DNA-directed RNA polymerase subunit Rpo8 from Thermoprotei is the target here, and the binder is a nanobody.

Target sequence: MDSIRSRVKVLSIKDSRIPGVKIIELGGEELSITMDLHRELITFREGDELEMVTSKNLPKYKDGVDLCARGVIVSIKDKDHKRIVISLWGYLVIIKPNDPSILDKLDLKPSDEIYYCLIK

Starting nanobody sequence: EVQLVESGGGLVQPGGSLRLSCAASGRTSSILLWAWFRQAPGQEREFVAGIILAGDRTLYADSVRGRFTNSRDNSKNTLYLQMNSLRAEDTAVYYCAAVVDDDDDDYGKGGFYGYWGQGTLVTVSS

The two are predicted to dock like this:
Amino acid sequence: MDSIRSRVKVLSIKDSRIPGVKIIELGGEELSITMDLHRELITFREGDELEMVTSKNLPKYKDGVDLCARGVIVSIKDKDHKRIVISLWGYLVIIKPNDPSILDKLDLKPSDEIYYCLIK
Amino acid sequence: EVQLVESGGGLVQPGGSLRLSCAASGRTSSILLWAWFRQAPGQEREFVAGIILAGDRTLYADSVRGRFTNSRDNSKNTLYLQMNSLRAEDTAVYYCAAVVDDDDDDYGKGGFYGYWGQGTLVTVSS
């Protein structure tokens, strides 16, 4: 298994303490996401439904439409509080699966490179 | 709670070097990502370099790759930024920032870097 794909909805986009940066919350049946991103990189809005892809290989995406970035794993919590933190060159993505076993499919470790995409 | 204090800023000529320090105190064992940002006058704050403490993976902005080295000393709870081959465009206030592991999941409340230093000014000028 080299990718996780899940449908999510953009629940909120709010200002960050860091000027120009937004905090975005996304949620679906399988997982929730809290992330930050510079406003110029955001191509979606509240209510949009997206496919989140976390993958070891670059997935198919539409340049200028989809968000795809290569990041690095910052942290993976143990089985009781499974979540993954990814750094996208300083921006952070926190993924919290409802079922912790979904993260086990990727066999991820801190310092691993991973692609994180939000596909329309 | 983590406190961060930067030091080592100053005036330096183009092509010169400077080393910044960021001393951490408090619950420093909770730090997941320890980073430098900078802000030039009239510009937005931007990521410069960081260390992911698990695995000691160092991250760099493209504009500083090959010129800056981020490192840390665990015995002193100090993060360092060695800046070489400095250019006028490196002039900025440099901030140390930390992402900590928090049971209350505070990552998204007011920005994921929950702790910031006061900043130290670096001026690169002839």

The structures and the binding effects below are all computed estimates, and only experiments could confirm them.

### Mutant 1: L33I, I52M, D101Y

The first mutant carried three swaps in the nanobody. L33, in CDR1, packed on target V74. I52, in CDR2, packed on target V72 and V74. D101, in CDR3, made salt bridges with target K77 and R83.

If L33I, I52M and D101Y were introduced together, binding to the target was predicted to weaken. The model gave no trustworthy placement for the new side chains, so there are no new contacts to read. One likely factor is that Y101 carries no negative charge to pair with the two basic residues, but the three swaps can't be separated. The starting design stayed the baseline.

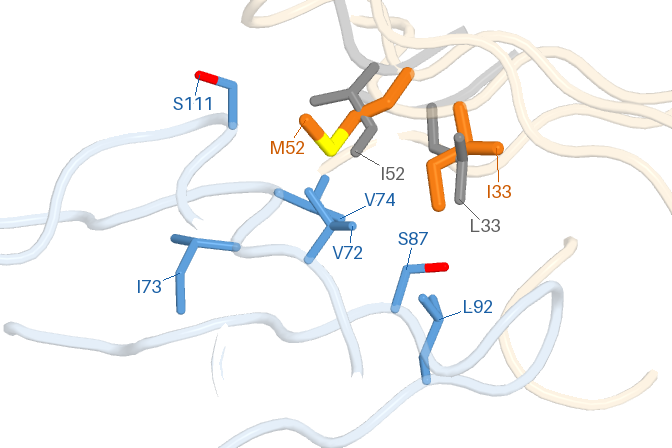
The L33I and I52M swaps in close-up, with the old side chains in gray, the new ones in orange and target residues V72, I73, V74, S87, L92 and S111 in blue. The close-ups each come from a single predicted structure, whose polar contacts are dashed; the discussion ignores those that don't recur across predictions.

### Mutant 2: A54I, D56T

Both swaps sat in CDR2. A54 packed on target P110, and its backbone made an H-bond to target S111. D56 came only marginally near S111.

Probably, A54I with D56T left the binder holding the target less tightly, by the model's estimate. Again the predicted placement was too uncertain to give contacts. I54 is much bulkier than alanine, so it may have crowded the spot beside P110, though D56T could have contributed. Neither swap was kept.

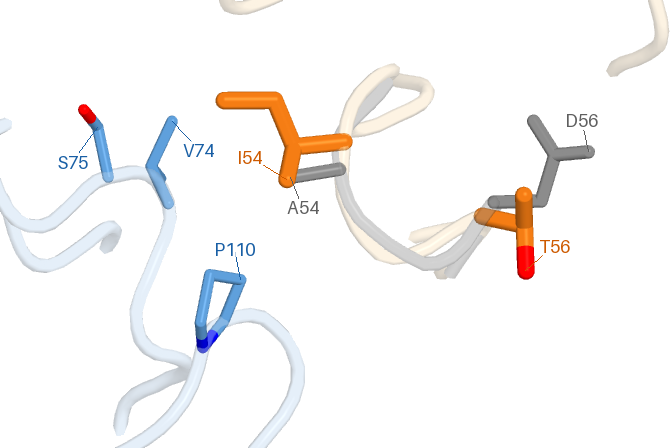
The A54I and D56T swaps in close-up, with target residues V74, S75 and P110.

### Mutant 3: R57E, G110R

R57, in CDR2, packed on target V72 and S111, made an H-bond to the backbone of S111 and formed a salt bridge with target E113. G110, in CDR3, had only marginal contact with target S16, R17 and I23.

It would seem that R57E plus G110R left predicted affinity for the target where it was. E57 still packed on S111 but lost the salt bridge, as expected for an acid facing the acidic E113. R110 packed on target R17. Elsewhere, the A54 backbone H-bond to S111, the D101 salt bridge with K77 and the Y113 H-bond to the backbone of G90 all disappeared. The contacts don't explain why so much loss cost so little. The baseline didn't change.

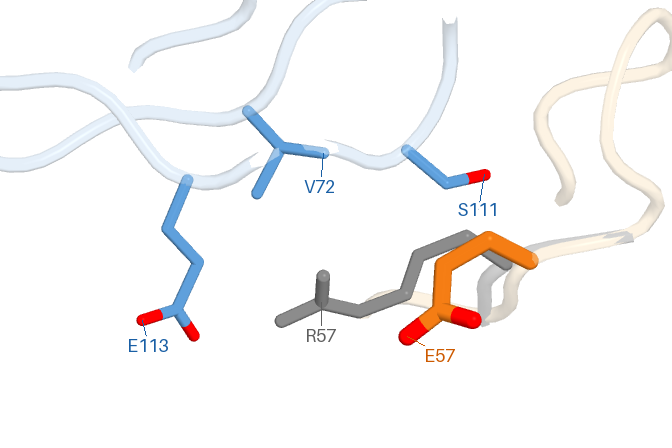
The R57E swap in close-up, with target residues V72, S111 and E113.

### Mutant 4: Y107L

This was a single swap in CDR3. Y107 made an H-bond to target R83 and packed on R83 and I94.

If Y107L was introduced into the binder, binding to the target was predicted to improve. Oddly, L107 had no lasting contact with the target in this model, so the contacts don't explain the gain. Y107L was carried forward, and the mutant became the new baseline.

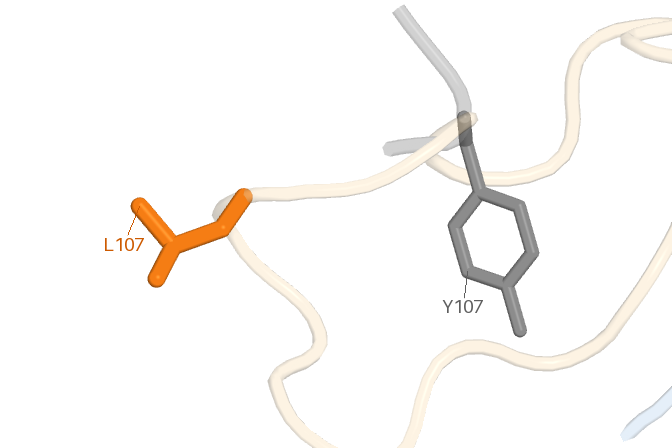
The Y107L swap in close-up, with the old binder laid onto the new pose and no target residue close enough to be drawn.

### Mutant 5: D101T, G110V

Two CDR3 positions changed. In the new baseline, D101 made a salt bridge with target R83, while G110 had no stable contact with the target.

Probably, D101T and G110V left the binder gripping the target less tightly, as modelled. T101 was left with only marginal contact to R83, while V110 packed on target R17. The likely reason is the lost charge pairing, since threonine is neutral, but G110V wasn't tested separately. The baseline stayed as it was.

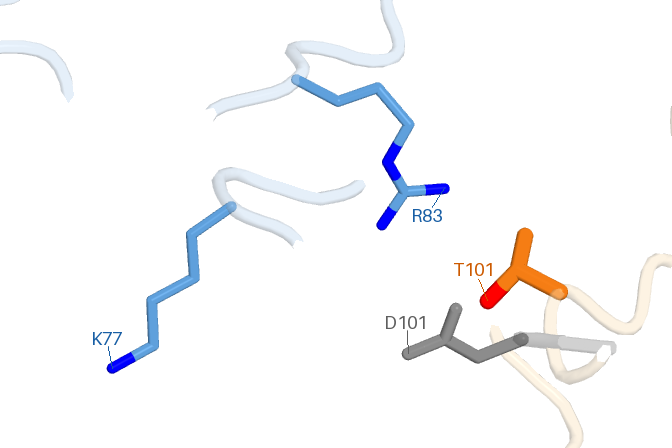
The D101T swap in close-up, with target residues K77 and R83.

### Mutant 6: F112W, Y113W

These are neighbours in CDR3. F112 packed on target T34, M35, D36 and L92. Y113 made a backbone H-bond to target R17.

It would seem that F112W with Y113W left predicted affinity for the target lower. Yet W112 kept all of F112's contacts and added I94, and W113 kept the backbone H-bond while its side chain gained one to the backbone of G90. The contact list doesn't explain the drop. One possibility is that the larger ring at 112 fitted less comfortably. Both swaps were dropped.

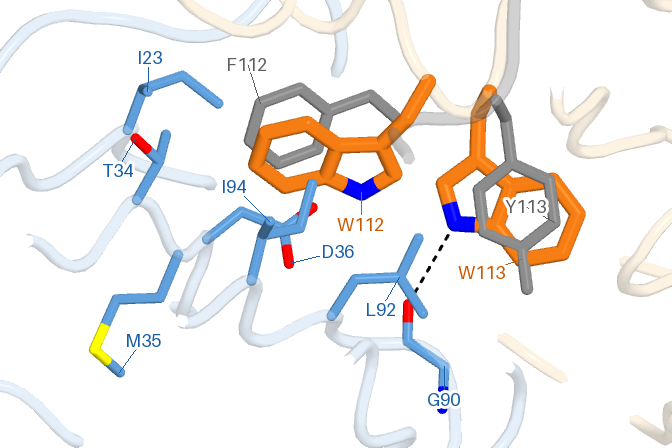
The F112W and Y113W swaps in close-up, with target residues I23, T34, M35, D36, G90, L92 and I94.

### Mutant 7: R57Y, F112Y

R57 packed on target V72, S111 and E113, with an H-bond to the S111 backbone and a salt bridge to E113. F112 again packed on target T34, M35, D36 and L92.

If R57Y and F112Y were introduced together, binding to the target was predicted to weaken. Y57 still packed on V72 and S111 and made an H-bond to E113, but being neutral it couldn't keep the salt bridge. Y112 was left with only slight contact to L92. Tyrosine's added polar group may suit this largely greasy patch poorly, though the two swaps' shares can't be told apart. The baseline held.

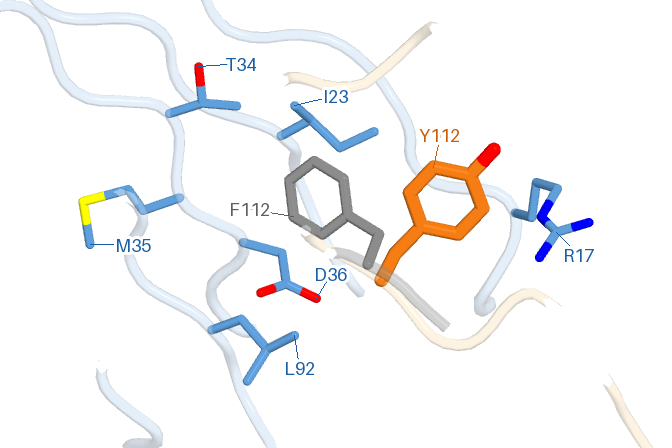
The F112Y swap in close-up, with target residues R17, I23, T34, M35, D36 and L92.

### Mutant 8: D103G, G111R

Both swaps were in CDR3. D103 had marginal contact with target K77, and G111 had no stable contact with the target.

Probably, D103G and G111R left the binder holding the target more tightly, by prediction. G103 was still only marginally near K77, and R111 found no lasting partner. The differences appeared elsewhere: L59 now packed on target W89, and L107 on target V85. Those extra greasy contacts may have helped, but nothing shows which swap mattered. Both went into the new baseline.

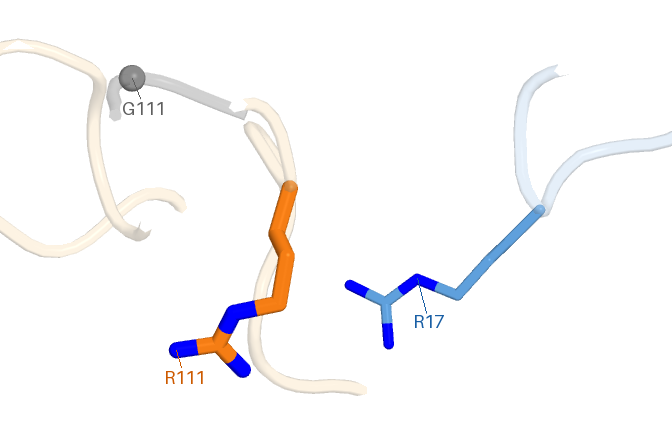
The G111R swap in close-up, with the old binder laid onto the new pose and target residue R17.

### Mutant 9: F112V

This swap was tested alone. In the current baseline, F112 packed on target I23, T34, M35, D36, L92 and I94.

It would seem that F112V left predicted affinity for the target far lower. The model couldn't settle on a reliable placement, so V112's contacts are unknown. Valine is much smaller and has no aromatic ring, so it probably couldn't fill the space F112 covered. F112 stayed in the baseline.

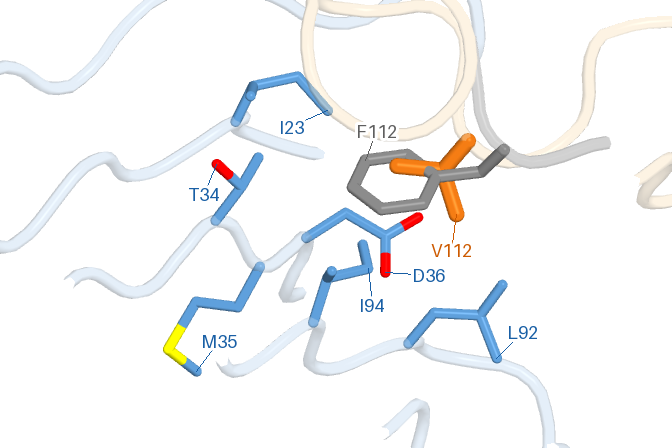
The F112V swap in close-up, with target residues I23, T34, M35, D36, L92 and I94.

### Mutant 10: D101R, F112V

F112V came back, this time with D101R. D101 made its salt bridge with target R83, and F112 had the same six packing partners as before.

If D101R and F112V were introduced together, binding to the target was predicted to weaken badly. No dependable placement came out for either new side chain. F112V alone had already done large predicted damage, and R101 would put a positive charge near the positive R83, which probably doesn't help. The baseline was unchanged.

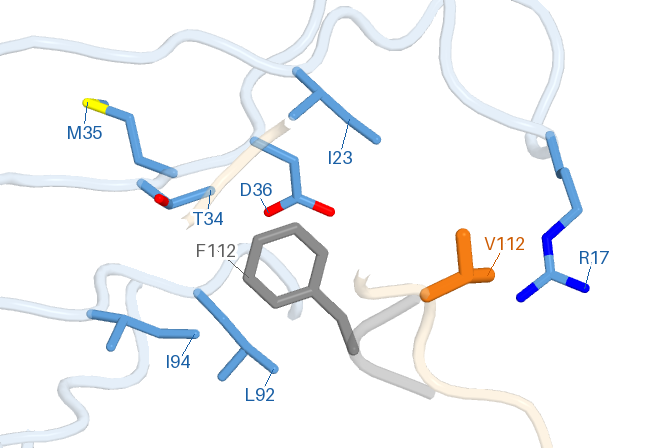
The F112V swap in close-up, with the variant laid onto the earlier design's pose and target residues R17, I23, T34, M35, D36, L92 and I94.

### Mutant 11: A54D, R111D, F112V

A54 packed on target P110 and made a backbone H-bond to S111. R111 had no lasting target contact. F112 still packed on its six target residues.

Probably, A54D, R111D and F112V together left the binder holding the target less tightly, according to the model. D54 kept P110 but lost the backbone H-bond. D111 gained a salt bridge with target R17, plus H-bonds to S16 and the R17 backbone. V112 packed only on D36, L92 and I94. L107 moved from V85 to R83, and D105 lost its packing on target K96. The new charge pairing at R17 apparently didn't compensate for the losses. None of the three was kept.

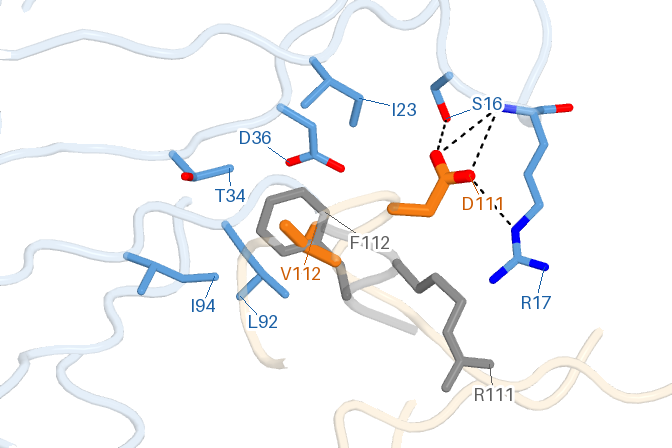
The R111D and F112V swaps in close-up, with target residues S16, R17, I23, T34, D36, L92 and I94.

### Mutant 12: L107Y

This single swap put the original tyrosine back into the current baseline. L107 packed on target V85 and I94.

It would seem that L107Y left predicted affinity for the target far lower. Y107 packed on R83 and I94 but gave up V85, and D105 lost its contact with K96. The greasy leucine probably suits V85 and I94 better than the more polar tyrosine, in line with the earlier gain from Y107L. L107 stayed.

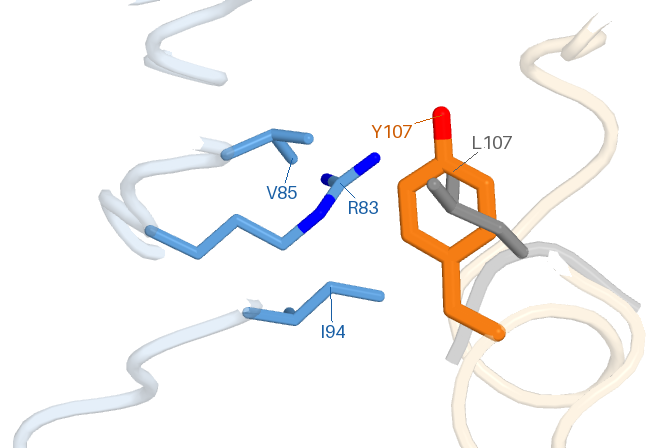
The L107Y swap in close-up, with target residues R83, V85 and I94.

### Mutant 13: L33Y, G114K

L33, in CDR1, packed on target V74. G114, in CDR3, had no stable contact with the target.

If L33Y and G114K were introduced together, binding to the target was predicted to improve. Y33 packed on V74 and S87 and made an H-bond to S87, while K114 touched nothing lasting. Backbone H-bonds also appeared from Y60 to W89 and from G108 to T34, although D105 lost K96 and L107 lost V85. The larger aromatic ring at 33 probably helped by covering more of the target, but K114 can't be ruled in or out. Both swaps joined the baseline.

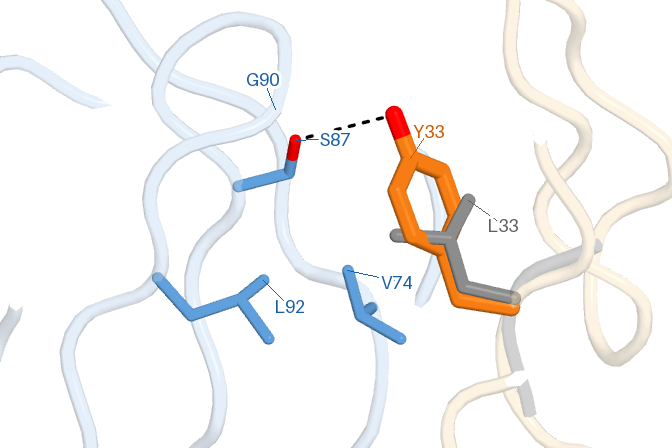
The L33Y swap in close-up, with target residues V74, S87, G90 and L92.

### Mutant 14: L107V

Position 107 changed alone once more. L107 now packed on target I94.

Probably, L107V left the binder holding the target far less tightly, as computed. V107 still packed on I94, but the G108 backbone H-bond to T34 was gone. Valine is greasy but smaller, so it may simply have covered too little. The baseline kept L107.

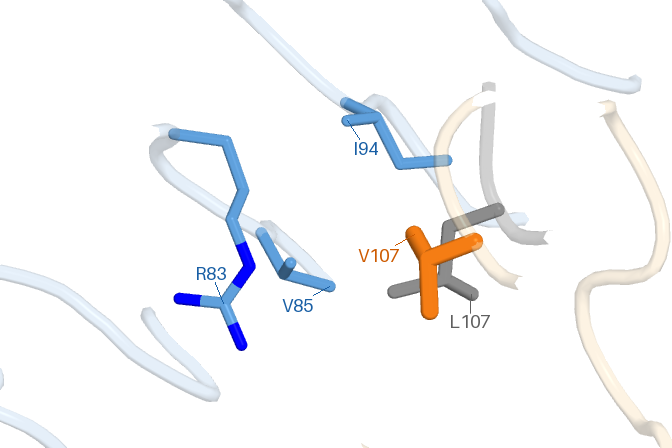
The L107V swap in close-up, with target residues R83, V85 and I94.

### Mutant 15: Y33W, I52V, D104E

Y33 packed on target V74 and S87, with an H-bond to S87. I52 packed on target V72 and V74. D104, in CDR3, had no lasting contact with the target.

It would seem that Y33W, I52V and D104E left predicted affinity for the target higher. W33 kept V74 and S87 but lost the H-bond. V52 kept only V74, and E104 touched nothing lasting. R57 gained a backbone H-bond to S111. The broad ring of W33 may have made up for the lost H-bond, but the three swaps weren't separated. All three were carried forward.

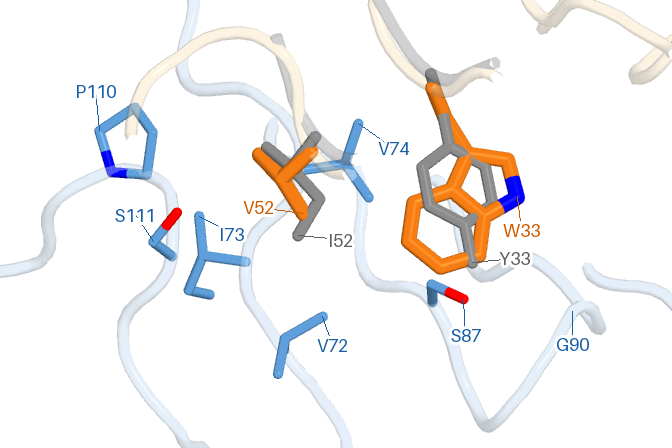
The Y33W and I52V swaps in close-up, with target residues V72, I73, V74, S87, G90, P110 and S111.

### The best design, and what this target wants

That last mutant was the best overall, and was predicted to bind far better than the start. It combines L33W, I52V, D103G, D104E, Y107L, G111R and G114K.

Final nanobody sequence: EVQLVESGGGLVQPGGSLRLSCAASGRTSSILWWAWFRQAPGQEREFVAGIVLAGDRTLYADSVRGRFTNSRDNSKNTLYLQMNSLRAEDTAVYYCAAVVDDGEDDLGKGRFYKYWGQGTLVTVSS

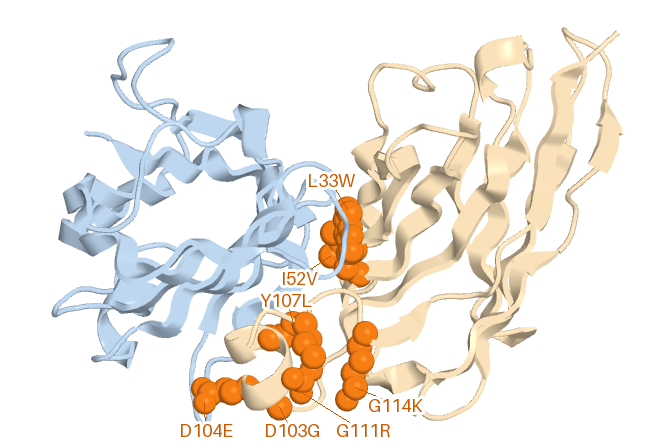
The whole final complex, with the target in pale blue, the binder in pale orange and the side chains that differ from the start shown as orange spheres.

The clearest predicted need is phenylalanine at 112, against target T34, M35, D36, L92 and I94. Valine alone was predicted to be very costly there, and mutants with tyrosine or tryptophan also fell, though each had a second swap. Leucine at 107 is the other well-isolated preference: both tyrosine and valine did badly against it, so the predictions favor a side chain that is greasy and of leucine's size.

At 33, the predictions favor a large aromatic over V74 and S87, with the caveat that tyrosine and tryptophan both arrived with other swaps. At 101, they favor keeping an acid to pair with R83; every mutant that removed it fell, always in company. A small residue at 54, beside P110, looks safest on similarly mixed evidence.

R57 pairs with E113 in the final model, but its value is less certain, since the mutant with glutamate there came out level. E44, facing H38 and R39, and F47, against W89 and G90, were never changed, so their importance is untested. What to avoid, on these predictions, is shrinking 112 or 107, or trading the acid at 101 for a neutral or basic side chain.